Target, a periplasmic protein from Legionella: MNKWFVMMCALGLSTPTYAFSCYLTVVKSSCWKNYNVTVILQDPTNKDKEVTSVLIPANRMWAREKFECQPGQKLKFKAKFNPVFWEGDEGKVYMGKKYWELPKEVKKKELAWNISLCYPQQFAEVPLPPEAGGNCTCNMKEVPPIPPQ

Starting design, a 63-residue minibinder: QNYPNLSPEEAAILDRLYQMLDYYLALRMWRGEDLDTEEIDRIIDELEDMIDQYEELAEQQQQ

The two are predicted to dock like this:
């Protein structure tokens, strides 16, 4: 009983799923410091279902969310921000400039993927904040590495 | 320490190869530019092959 039960239990429950970890890391351009920015990642092959979202609050310049991903997965990006500049723009969404497809394979020495982008550079038609007075830059150097896997 | 059989020069080269690999792995996942991902993948494959050669050298000297 005990010997066979242990073997039979191991057989029935071990269907490994491929669980690869992704991180979506978003950096705000310097001109956006005073704004809450939300970046939403969607699956265009599954009715634009949300995969993850990253909120960068006002006075923070970056944020990161972990999600499970697969080789070859297609992704869309959209973003929104608040407070909006003009009355009536609440809820306005800015689409990413193009689709992104994750690599078809995990390289031999990769343990996770850290997908990085700068808001608003990869999004279409995002207006410049009214108080912006100069160059708007993303500073990737203050973003910590992803956690050990 | 993991490579006690490599000379200091060989160990430094291997460390630099890993630094280059980390750079190109991050570049492959960067969404700030329209990059040639096939070229980046080729560079990554070459770096992994060179790293494997140095690690095989260390393994041979350990038996």

The site comprised a lysine-rich target loop (P103 to E110), a strand (W113 to C118) and nearby residues including K98 and W100. Binder helices 1 and 2 met the target loop, while their connecting loop lay along the strand. All structures and outcomes here were computed by a structure prediction model and may not match real binding.

Trial 1 introduced Y18F and E48K into the starting design and was predicted to destabilize the complex severely. Binder E48, in helix 2, had lain against target K108 and K109 and hydrogen-bonded to their backbone, whereas Y18, in helix 1, only grazed K109. The variant could not be placed reliably, plausibly because the new lysine repelled the target's lysines.

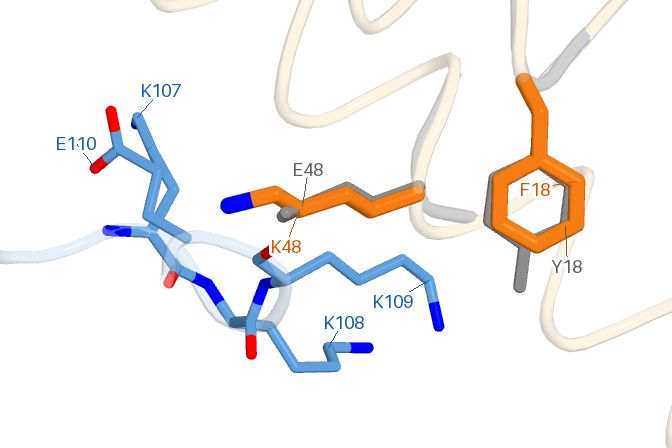
E48K and Y18F are overlaid on the earlier pose, with old side chains gray, new ones orange and target K107 to E110 blue. Here and below, any dashes link polar atoms that lie close in one sampled model; the text follows the consensus of the predictions, so the two can differ.

In trial 2, M29G and D41E were predicted to cause a large loss of stability. Binder M29, ending helix 1, had nestled against target P103, W113, N114 and I115, and D41, in helix 2, against K107. No dependable binding mode emerged. Glycine may have both emptied a largely hydrophobic patch and loosened the helix end.

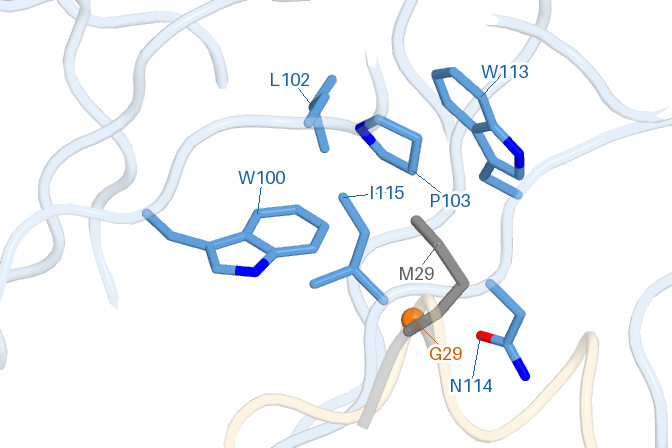
M29G is superimposed on the earlier pose near target P103, W113 and I115.

Trial 3 paired R28Q with E55S, which was predicted to destabilize the complex strongly. Binder R28 (helix 1) had formed a salt bridge with target E110, and E55 (helix 2) with target K109. The variant's position was uncertain, but neutral side chains cannot form these bridges, which probably contributed.

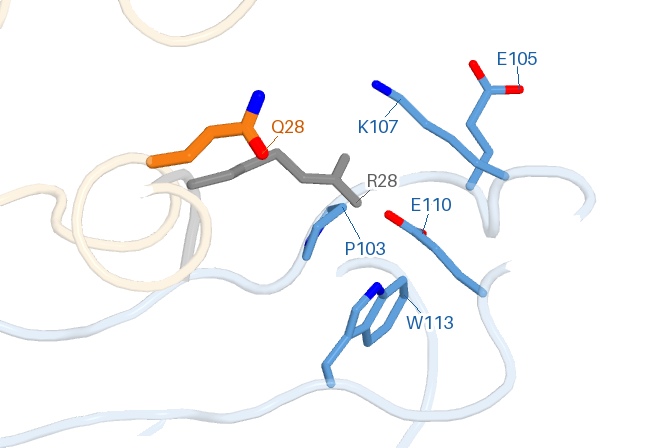
R28Q is shown with target P103, E105, K107 and E110.

L21K and G32S, in trial 4, also greatly destabilized the modelled complex, leaving the binding geometry unresolved. Binder L21, in helix 1, had rested against target K109, and loop residue G32 had brushed target S116 and Q122. Replacing a hydrophobic neighbor of K109 with a like charge was a likely cost.

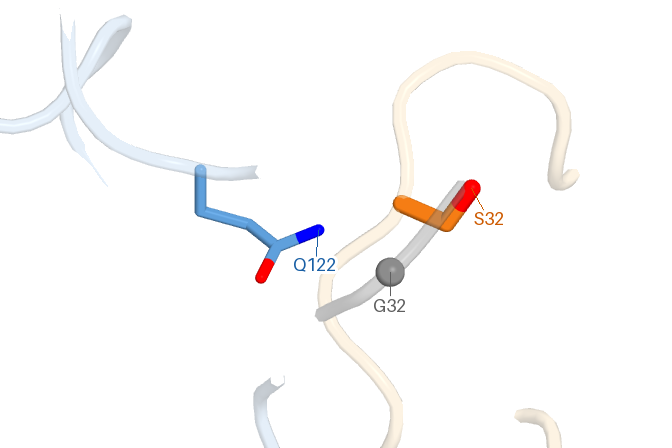
G32S is overlaid on the earlier pose beside target Q122.

Trial 5 tested L25I and D41F, and predicted stability fell sharply. Binder L25, in helix 1, had contacted target K107 and E110, and D41 had adjoined K107. No reliable arrangement was obtained. Branching near the backbone at position 25, or a bulky ring replacing an acid beside K107, may have fitted poorly.

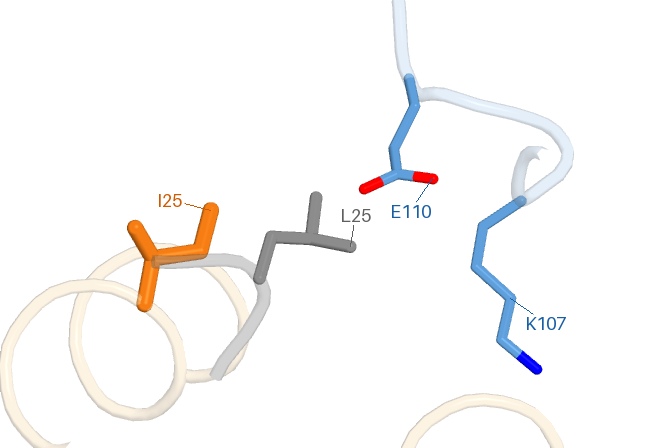
L25I is set on the earlier pose with target K107 and E110.

Trial 6 combined L25Y with R31I and was predicted to stabilize the complex. Binder Y25 retained the leucine's contacts, reached target K109 and hydrogen-bonded to the backbone of K109 and E110. In the binder loop, I31 gave up arginine's hydrogen bond with target Q122 but kept the W100 contact and backbone pairing with S116, adding F77, I115 and L117. This hydrophobic packing and the tyrosine's bonds together apparently outweighed the losses, which included binder W30's contact with target L117 and D34's salt bridge to K98. The variant became the current lead.

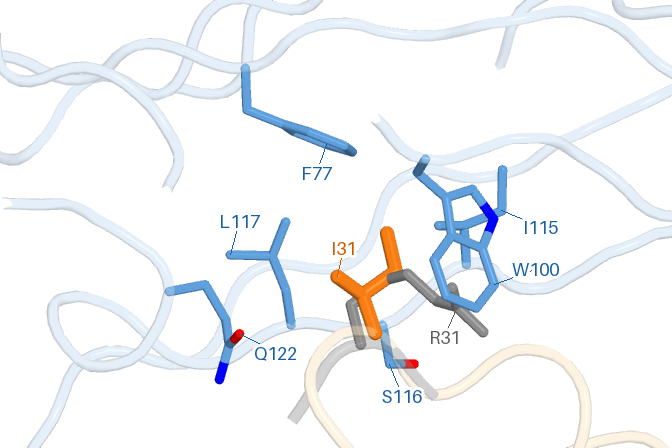
R31I is shown among target F77, W100, I115 and L117.

Made on this new lead, E48G and D52Q in trial 7 were predicted to destabilize the complex severely. Binder E48 had engaged the backbone of target K108 and K109, while D52, a helical turn away, paired with their charges. Removing both acids presumably released this loop, and the binder had no well-defined placement.

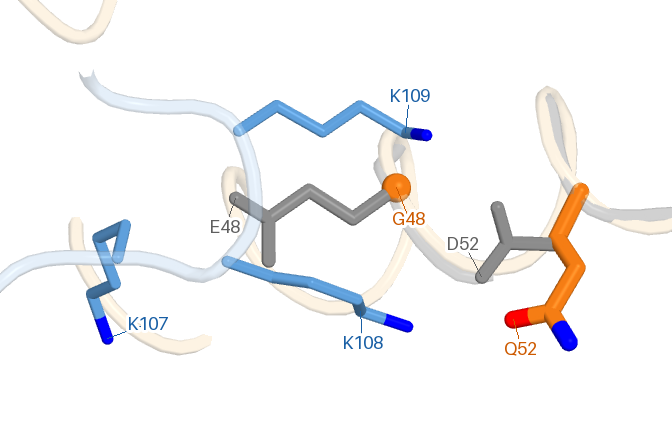
E48G and D52Q are overlaid on the earlier pose by target K107 to K109.

Trial 8 brought W30Y, I31S and E48W, with a large predicted destabilization. Binder loop residue W30 had touched target S116 and M140. The new contacts could not be assigned, but serine was probably too small and polar to replace I31, and tryptophan removed the charge facing the target lysines.

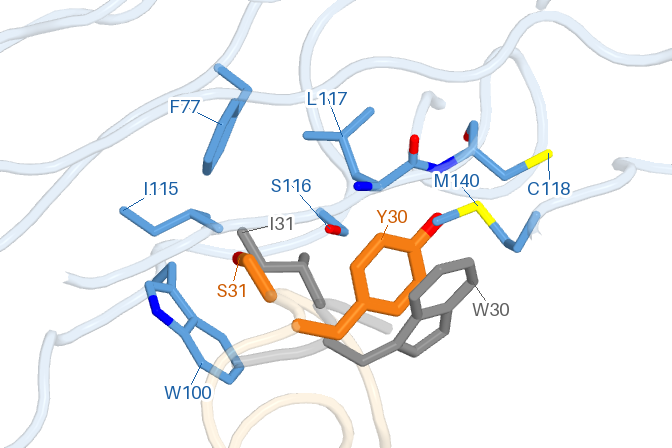
W30Y and I31S appear on the earlier pose with target F77, W100, L117 and M140.

With I31K and E48M, trial 9 was likewise predicted to be far less stable, and it yielded no trustworthy geometry. Lysine would bring charge to the hydrophobic patch occupied by binder I31, while methionine would preserve roughly the length of E48 without its carboxylate. Either could have been responsible.

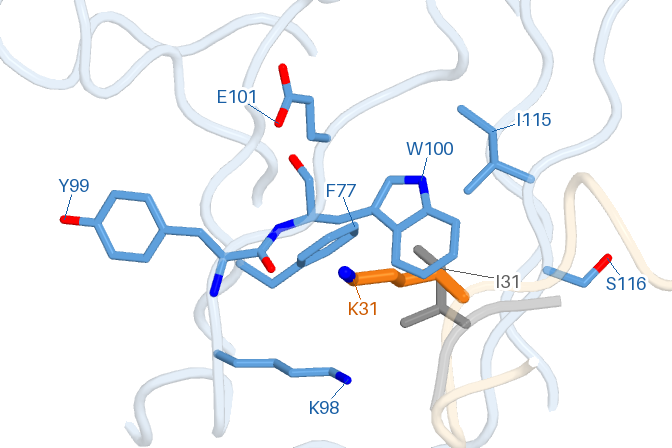
I31K is superimposed on the earlier pose near target F77, K98 and W100.

In trial 10, I31Y and E48R strongly destabilized the predicted complex. The binder's orientation remained unclear. Arginine reversed the charge beside target K108 and K109, suggesting repulsion, although the larger ring replacing I31 near target F77 and W100 may also have mattered.

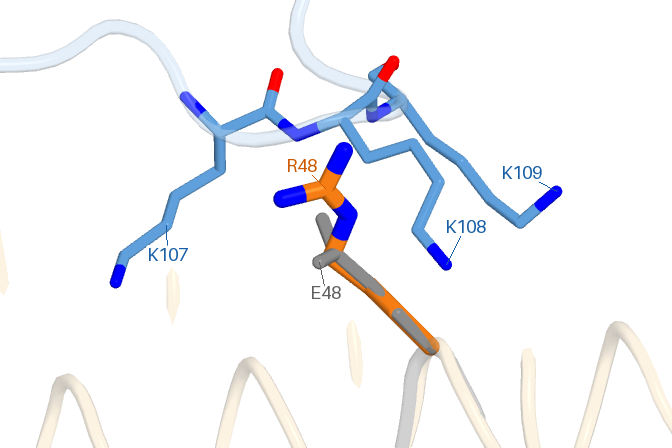
E48R is laid onto the earlier pose beside target K107 to K109.

Trial 11 joined I31Y to D41G and I44Q and was predicted to destabilize the complex. Binder Y31 hydrogen-bonded to the target K98 backbone and reached Q122, but lost I115. In helix 2, G41 forfeited the salt bridge that D41 made with target K107 in the current lead, while Q44 stayed against K107 and gained a hydrogen bond to E110. Binder Y25 also shifted from target K107 and K109 toward A112, W113 and N114. The new bonds seemingly did not compensate for the looser hold on the lysines.

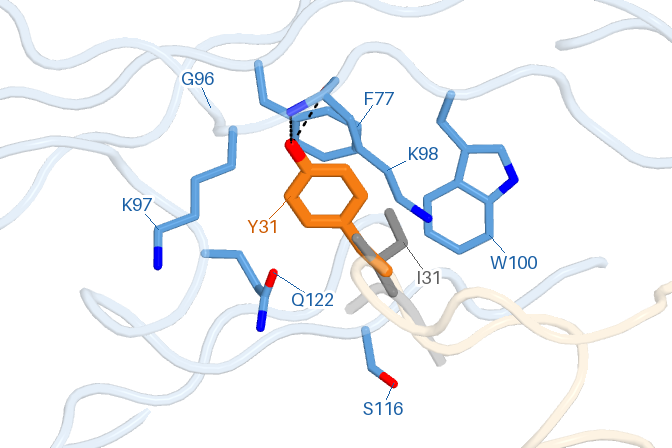
I31Y is shown with target F77, K98, W100 and Q122.

L21Q and E48D followed in trial 12, producing a steep drop in predicted stability and no credible placement. Aspartate kept the charge of binder E48 but may have been too short to reach the target backbone at K108 and K109. Alternatively, polar glutamine may have replaced L21 poorly against K109.

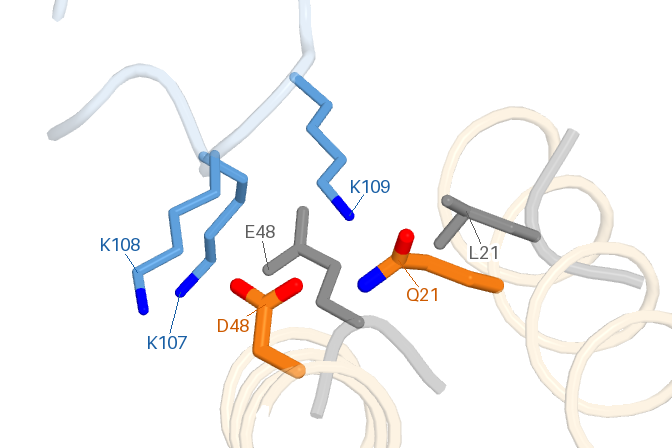
E48D and L21Q are shown beside target K107 to K109.

Trial 13 comprised Y18H, M29N and E55Q, which were predicted to destabilize the complex greatly. Binder N29 kept target P103, I115 and the backbone bond to S116, but lost W113. Q55 only skimmed target K109, where glutamate had formed a salt bridge, and H18 made no persistent contact. Weaker hydrophobic packing and charge pairing probably both contributed.

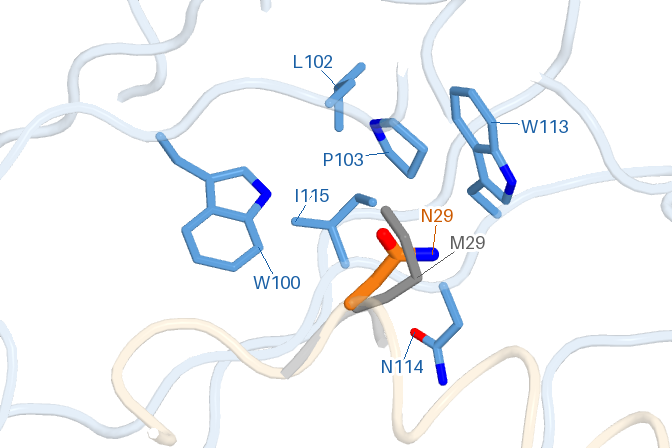
M29N is shown among target P103, W113 and I115.

For M29I, D41E and E48Y in trial 14, the prediction was again severe destabilization. The interface could not be modelled with confidence. Isoleucine remained hydrophobic and glutamate acidic, so losing binder E48's hydrogen bonds to the target loop was a plausible cause, though an unisolated one.

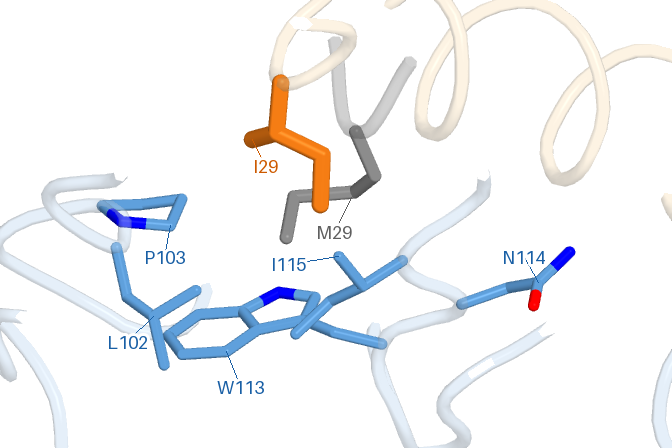
M29I appears with target L102, P103, W113 and I115.

Trial 15 applied W30Y and G32S to the binder loop and was predicted to stabilize the complex. Y30 kept tryptophan's contacts with target S116 and M140 and added L117. S32 lightly touched target K98, W100 and Q122, and binder I31 gained contact with Q122, suggesting a better-seated loop. Both mutations had appeared in unfavorable combinations earlier, and both now entered the current lead.

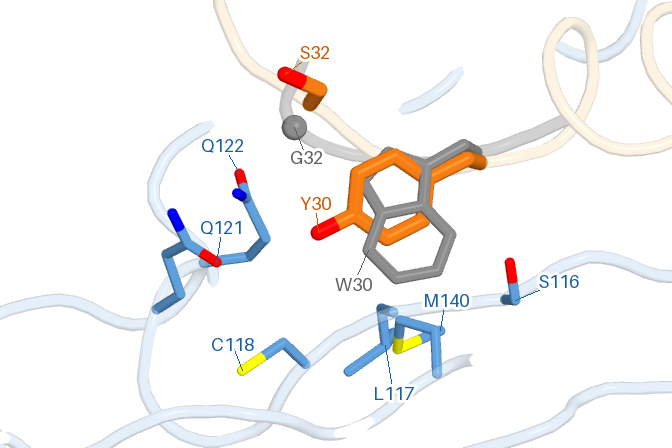
W30Y and G32S are shown with target S116, L117, Q122 and M140.

In trial 16, M29V, E33D and T37K further stabilized the predicted complex and were retained. Binder V29 held target P103, W113 and I115 and added N114, but lacked methionine's backbone bond to S116. Shortening binder loop residue 33 moved its salt bridge from target K97 to K98, while K37, in helix 2, stayed clear of the target as threonine had. Binder I31 gained packing against S116, whereas Y30 lost L117 and D41 its salt bridge to K107. These mixed changes did not clearly explain the gain.

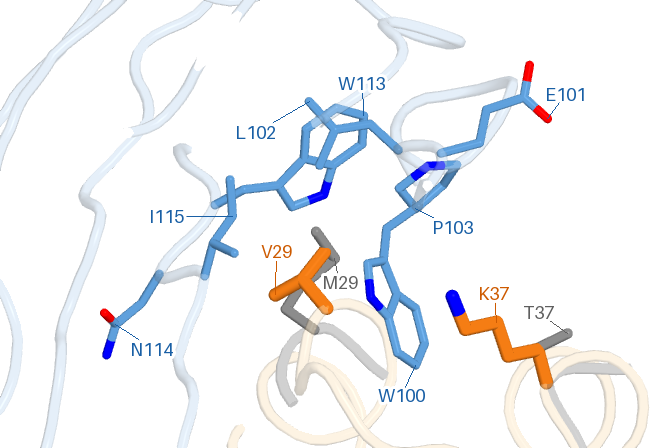
M29V and T37K are shown with target P103, W113, N114 and I115.

The best design came from trial 16, carried L25Y, M29V, W30Y, R31I, G32S, E33D and T37K, and was predicted to form a far more stable complex than the start, with a confidently modelled interface.

Final design: QNYPNLSPEEAAILDRLYQMLDYYYALRVYISDDLDKEEIDRIIDELEDMIDQYEELAEQQQQ

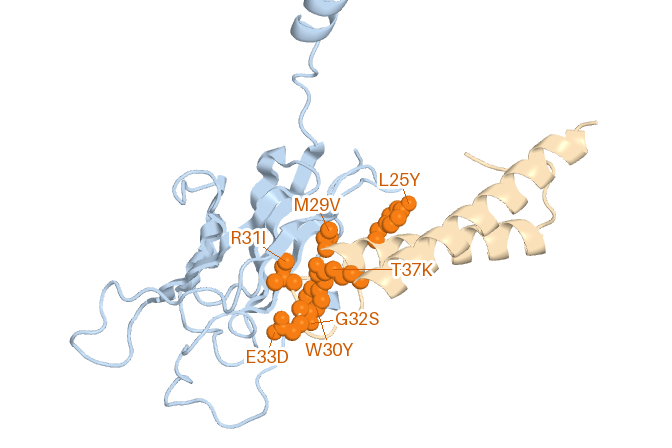
The final complex is shown with the target pale blue, the binder pale orange and side chains that differ from the start as orange spheres.

Against target K107 to K109, the predictions favored an acidic face on binder helix 2 (D41, D45, E48, D52 and E55), supported by nonpolar packing from Y18, L21, I44 and I51. They also favored tyrosine at binder position 25 to bond with the target loop's backbone, and arginine at 28 to pair with target E110. Along the strand, the preferred binder had a hydrophobic residue at 29, an aromatic at 30 and isoleucine at 31, its backbone paired with target S116, followed by a small residue at 32 and an acid at 33 near target K98. Changes to avoid were any of the tested replacements of E48, loss of acids or added positive charge facing the lysines, glycine at 29, and polar residues at 21, 29 or 31. Because mutations were always tested in combination, each single-position preference remained an inference.